# Shaping a nanobody against a bacterial nucleotidyltransferase domain

A phenylalanine, with its flat, nonpolar ring, sits in a helix of this target, a bacterial nucleotidyltransferase domain-containing protein. The binder was a nanobody (VHH), numbered here sequentially along its chain. All structures and binding outcomes were predicted by computer, and none was measured.

Target sequence: MEIIEVEKVDEDLLDQIKEIIVSSINPQKIILFGSHAYGNPHKGSDIDILVVVDQLYGSRREMRIKIRRLLRKYLIAKDIIIATVEDLEEWKNVPQAFLTQIIEKGRVLYER

Starting nanobody: QVQLQESGGGSVQAGGSLKLSCAASGRTDDVHAMGWFRQAPGQDREFVATIIRAGYTYYADSVKGRFTISRDNAKNTGYLQMNSLKPEDTAVYYCAADDDWLGYPSGNWDYWGQGTQVTVSS

This is the structural model for those sequences.
């Protein structure tokens, strides 16, 4: 497998990552959060992605591993979080919850 | 599977400080969330604080402003700095970890430590 060095997290990279996840997982939503969405990223900053699904296909761990393997060709640190639509509903009225903050502050890359 | 080992508990006078540590071992790539819970005698276990790998934190109202959760992802270790301690903070403190971040505050976390006693005397 050819490794792709990532000098910059740009729109082309984000589109590629989105398409890979959509074609494999069929998510309800993909949200970029963290420094690349609303911070000041530096070289070596993780790309932080929330993947929202209607229901789990196996465990969250298995889904995270699958996504990391699909993206391993990109030489950048990745933090993948899996949530369900029910998780979003459970936490929507908790303003300090990570999921609520990600939904409010993050950048939507994909929504079905 | 993940194993958690707490340390740093003890006795302190009101107004004092303690720093708890929680070392994770095993499949530590599965530790997305680390958290602290506590249980006082005769009380239900209550949520204290959580931190996810990306660095976001969440605190119970009762400890906000006094406690600080942090983690060192390279060492797979979480920390709870407890300042301005009060007698009502007396409890067994449990470290918890989850391979998804969604266990708090419900207490449905996958991995738990054995607990460490914190005693705050007046």

The starting nanobody had no reliably predicted binding mode. Each round altered the current lead, the best design up to that point.

## The CDR loops and the target surface

Round 1 introduced His32Leu in CDR1 with Thr57Ala and Tyr58Asn in CDR2, which presumably made the nanobody a far superior binder, and all were kept. Asn58 lay against the target's Gln96 and Phe98, hydrogen-bonding to the Gln96 backbone and to Gln101. Ala57 grazed the target's Phe98 and Gln101, while Leu32 made no lasting contact. The polar amide of Asn58 plausibly helped, although its effect was not isolated.

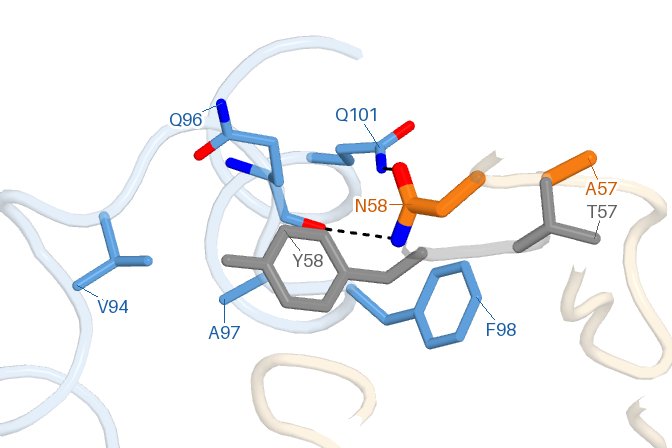
Tyr58Asn and Thr57Ala near the target's Gln96, Phe98 and Gln101, with old side chains gray, new ones orange and target residues blue. Dashes in these pictures mark polar contacts in a single prediction; the discussion ignores those that don't recur across predictions.

Round 2 made Ser106Asn in CDR3, and the predicted call was better binding, so it was carried forward. Neither side chain held onto the target, and the binder's Tyr56 lost a hydrogen bond to target Tyr38. The contacts did not explain the gain.

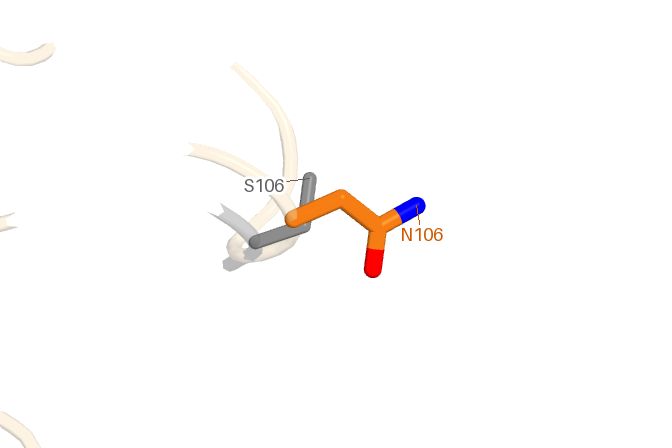
Ser106Asn, with no target residue close enough to draw.

In round 3, the CDR3 substitutions Asp99Ala, Asp100Tyr and Leu102Arg were classed as strongly affinity-reducing in the prediction and were dropped. The binder lost a backbone hydrogen bond from position 99 to target Arg64 and a salt bridge from position 100 to target Arg60. Leu102 had nestled against the target's Ala83, Asp87 and Leu99, with backbone hydrogen bonds to Phe98 and Leu99. Arginine instead paired with the target's Asp87 and Glu90 but brought positive charge near Arg60. The new salt bridges apparently could not repay these losses.

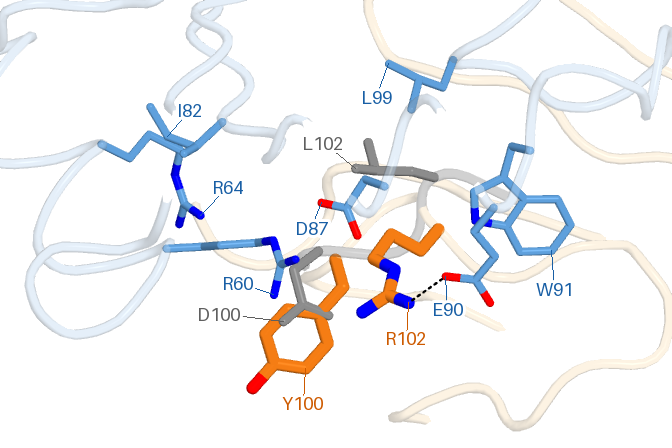
Leu102Arg and Asp100Tyr with the target's Arg60, Arg64, Asp87, Glu90 and Leu99.

In round 4, the CDR2 variant Arg53His behaved as a weaker binder in the model and was set aside. Arginine had formed a salt bridge with target Asp46 and rested on Asp79. Histidine touched both without the salt bridge, suggesting that this acidic patch preferred a long, positively charged side chain.

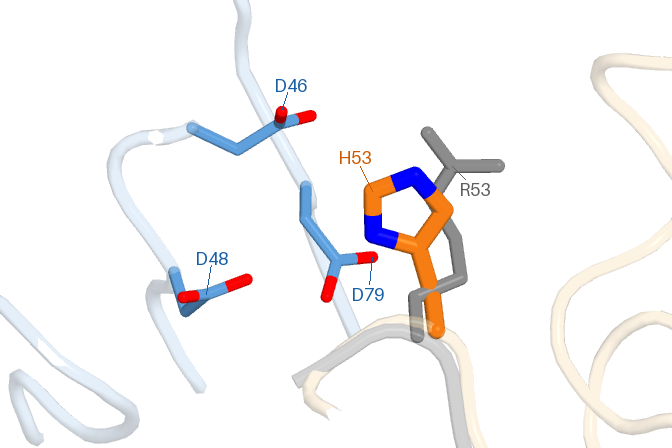
Arg53His beside the target's Asp46, Asp48 and Asp79.

## Around the target's Trp91, Gln96 and Phe98

With Thr50Phe in CDR2 and Gly103Tyr in CDR3, tested in round 5, predicted association deteriorated sharply, and the current lead stood. Thr50 had leaned on target Phe98, and Gly103 had brushed the target's Trp91, Ala97 and Phe98. The variant could not be placed with confidence. Either added ring may have crowded the interface.

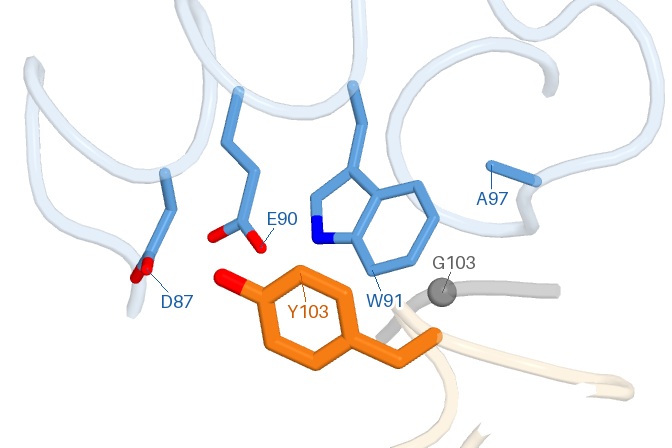
Gly103Tyr laid onto the earlier design's pose, near the target's Asp87, Glu90, Trp91 and Ala97.

Round 6 made Tyr104Gly in CDR3, which presumably left the binder far inferior, so tyrosine stayed. Its ring had lain on target Gln96, whereas glycine made no lasting contact. The binder's Trp101 also shifted from target Phe98 toward Arg60, Ala83 and Asp87, and binder Asp30 lost its salt bridge to target Arg64. The tyrosine may therefore have helped seat the whole loop.

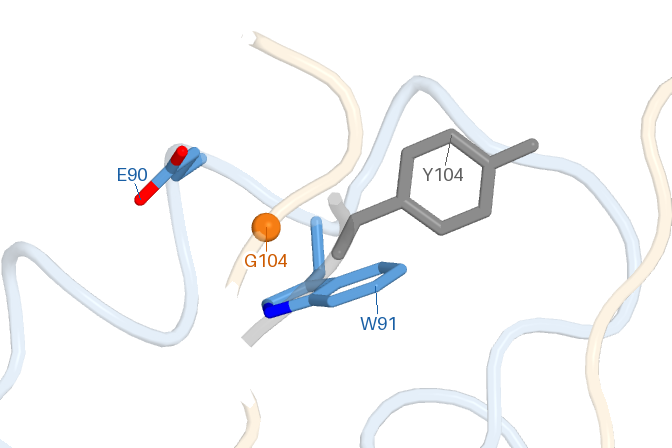
Tyr104Gly, with the old binder laid onto the new pose, near the target's Glu90 and Trp91.

For Asn58Arg and Tyr104Ile in round 7, the predicted call was much worse binding, and neither was retained. No credible complex emerged. Asn58 had hydrogen-bonded to the target's Gln96 backbone and Gln101, and Tyr104 had also touched Gln96. Replacing both the short amide and the ring probably undermined the hold on that target loop.

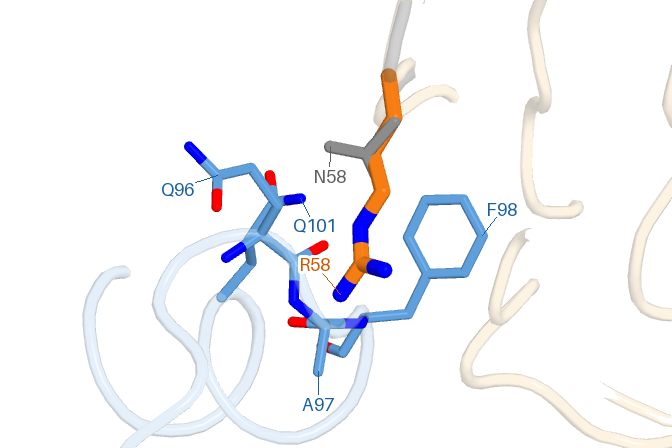
Asn58Arg laid onto the earlier design's pose, beside the target's Gln96, Phe98 and Gln101.

## CDR1 and its neighboring loops

In round 8, Arg27Asn and Leu32Pro in CDR1 were classed as affinity-reducing in the prediction and were discarded. Arg27 had pressed against target Arg61 despite their like charges, and asparagine only skimmed it. Leu32, which in the current lead reached target Ile81, lost that contact as proline. Lost packing or a constrained backbone may have outweighed any relief from repulsion.

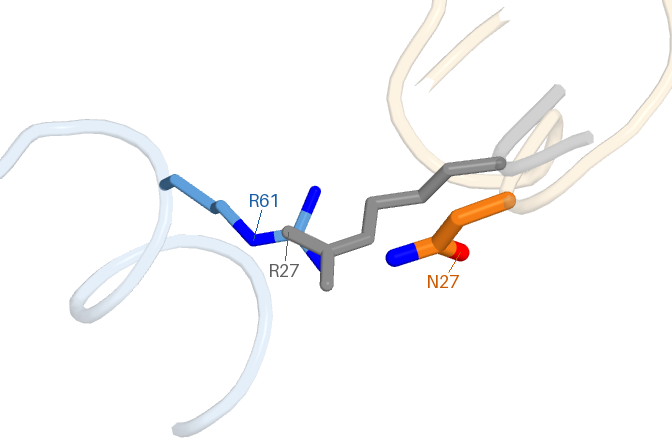
Arg27Asn beside the target's Arg61.

In round 9, the variant carrying Ala33Ile in CDR1 and Gly103His in CDR3 behaved as an improved binder in the model and became the current lead. Isoleucine reached target Phe98, which alanine had not, while His103 lightly touched target Trp91. The binder's Trp101 gained contact with target Leu50, although binder Asp100 lost its salt bridge to target Arg60. Extra nonpolar cover for Phe98 was a plausible cause, but the substitutions were not separated.

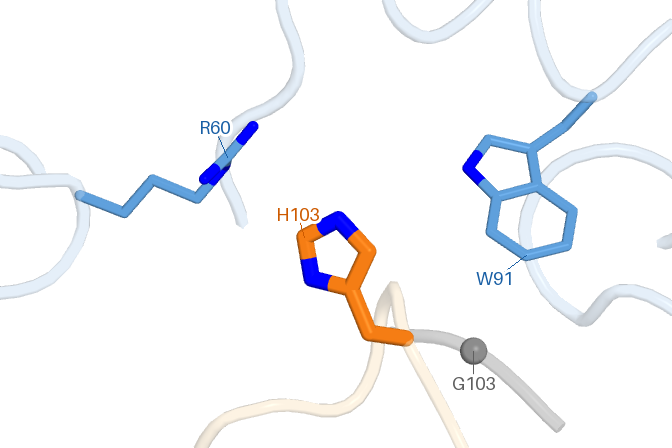
Gly103His, with the old binder laid onto the new pose, near the target's Arg60 and Trp91.

With Leu32Ser, Ile52Val and Tyr56Ile in round 10, predicted association fell steeply, and they were rejected. In CDR2, Tyr56 had spanned the target's Phe33, Gly34, Phe98, Gln101, Ile102 and Lys105 and hydrogen-bonded to the Gly34 backbone. Isoleucine, with neither ring nor hydroxyl, kept only Phe98. Val52 still met target Phe98, while Ser32 gave up leucine's contact with target Arg64. Losing the tyrosine seemed the likeliest cause.

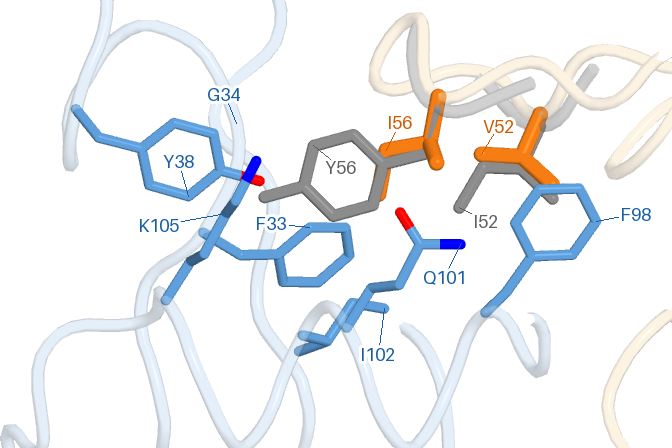
Tyr56Ile and Ile52Val with the target's Phe33, Gly34, Phe98, Gln101 and Ile102.

## The nonpolar patch at the target's Leu50, Ile81 and Leu99

Round 11 combined Ile52Leu, Trp101Phe and Leu102Pro, which presumably made the binder far inferior, and the current lead was unchanged. No dependable binding mode remained. Ile52 had touched target Phe98, Trp101 had covered the target's Leu50, Ile81 and Leu99, and Leu102 had met its Asp87, Trp91 and Leu99. All the replacements were nonpolar, so shape or backbone geometry probably mattered.

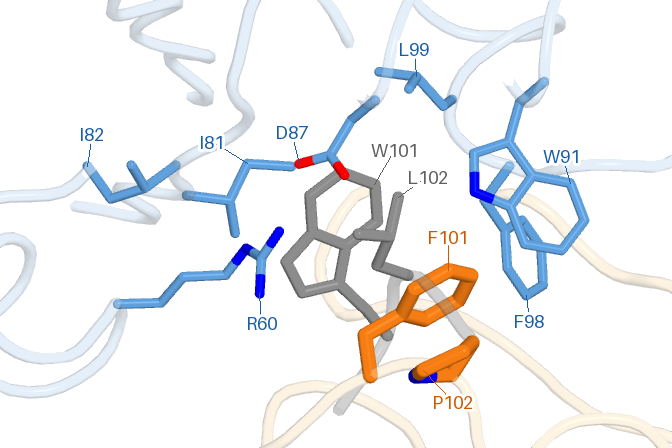
Trp101Phe and Leu102Pro laid onto the earlier design's pose, near the target's Ile81, Asp87, Trp91 and Leu99.

Round 12 joined Arg53Trp to Trp101Phe and Leu102Pro, and the predicted call was much worse binding, so none was kept. The complex was again uncertain. Tryptophan could not supply the salt bridge from Arg53 to target Asp46. The recurring CDR3 pair also fell under suspicion, since phenylalanine offered a smaller ring and proline lacked a backbone hydrogen-bond donor.

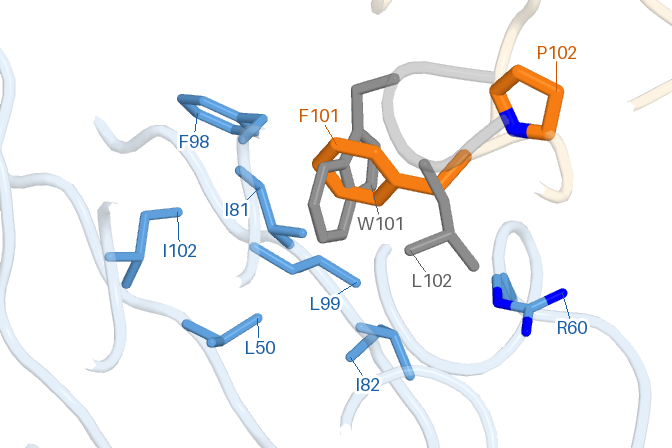
Trp101Phe and Leu102Pro near the target's Leu50, Ile81, Phe98 and Leu99.

In round 13, Ile52Met and Trp101Met were classed as strongly affinity-reducing in the prediction and were dropped. This variant could not be positioned reliably even with Leu102 intact. Flexible methionines perhaps matched neither the branched isoleucine on target Phe98 nor the broad indole on the nonpolar patch, although Trp101 was never replaced alone.

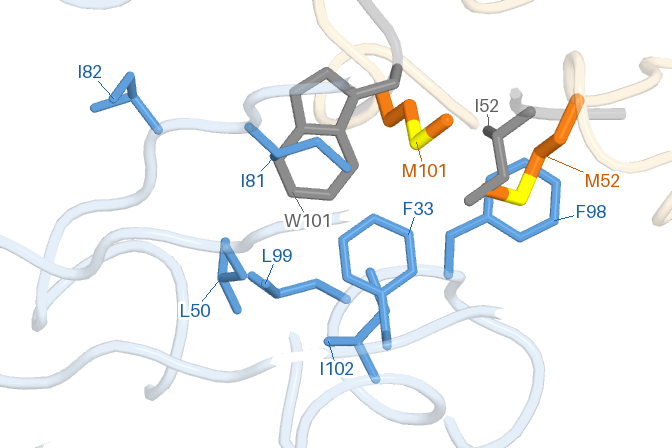
Trp101Met and Ile52Met with the target's Phe33, Leu50, Ile81, Phe98 and Leu99.

## The flanks of the interface

In round 14, the CDR3 variant Pro105Lys behaved as an improved binder in the model and was adopted. Neither residue made lasting target contact. Elsewhere, the binder's Asp30, Asn58 and Trp101 gained packing against the target's Arg61, Gln96 and Ala83, respectively, while Asn58 lost its hydrogen bond to target Gln101. Removing proline may have let the loop settle differently.

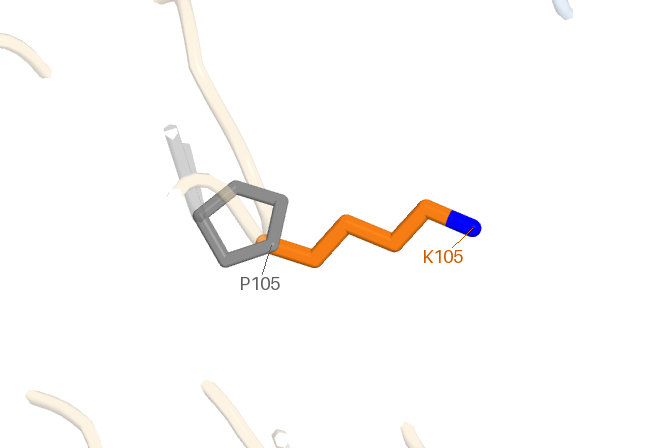
Pro105Lys, with no target residue near enough to draw.

With Ala54Lys in CDR2, tested in round 15, predicted association deteriorated greatly, and alanine was retained. Its methyl group had fitted against the target's Phe33 and Asp48. Lysine yielded no convincing complex despite the nearby aspartates, suggesting too little room for a long side chain.

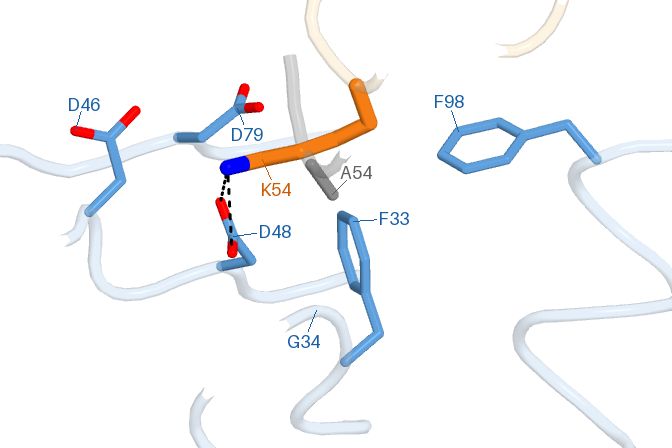
Ala54Lys among the target's Phe33, Asp46, Asp48 and Asp79.

Round 16 made Leu32Ala and Tyr104Ile, which presumably left the binder far inferior, and both were discarded. Leu32 had rested on target Arg64, and Tyr104 had spread over the target's Trp91, Val94, Gln96, Ala97 and Phe98. Neither replacement held a contact. The binder's Asp99 and Asp100 gained salt bridges to target arginines as Asp30 lost one, but this apparently did not replace the packing.

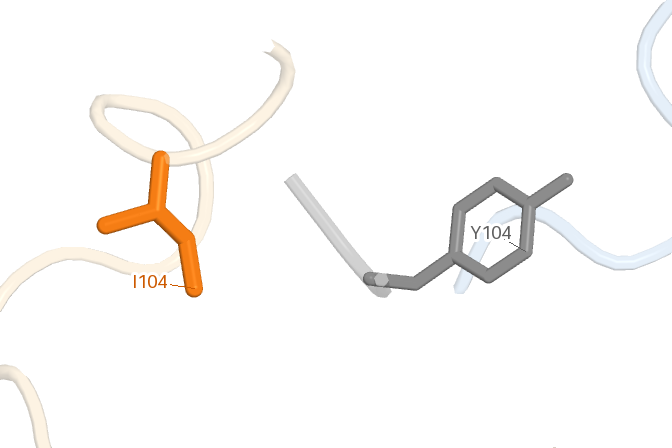
Tyr104Ile, with the old binder laid onto the new pose and no target residue close enough to draw.

## What the target wants

The best design came from round 14 and carried His32Leu, Ala33Ile, Thr57Ala, Tyr58Asn, Gly103His, Pro105Lys and Ser106Asn. It had a confidently modelled interface and was predicted to bind far better than the start.

Final nanobody: QVQLQESGGGSVQAGGSLKLSCAASGRTDDVLIMGWFRQAPGQDREFVATIIRAGYANYADSVKGRFTISRDNAKNTGYLQMNSLKPEDTAVYYCAADDDWLHYKNGNWDYWGQGTQVTVSS

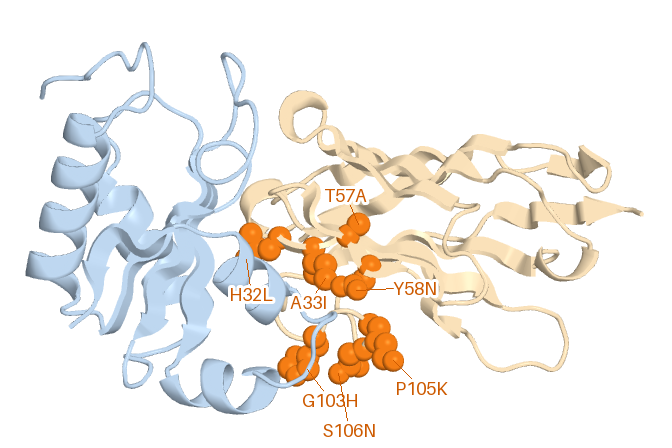
The final complex, with the target pale blue, the binder pale orange and side chains that differ from the start as orange spheres.

The predictions favored enclosing target Phe98 with the binder's Ile33, Thr50, Ile52, Tyr56, Asn58, Trp101 and Tyr104. They favored large aromatics at binder positions 56, 101 and 104, with the most direct evidence at 104, and a nonpolar leucine at 102. Around that core, they favored a small residue at 54, a short hydrogen-bonding amide at 58, arginine at 53 facing target Asp46, and Asp30 and Leu32 facing the target's arginine-rich helix. Positions 105 and 106 did better as lysine and asparagine without steady target contact.

The predictions disfavored shrinking the aromatics, enlarging position 54, removing the charge at 53, and giving up close packing in exchange for salt bridges.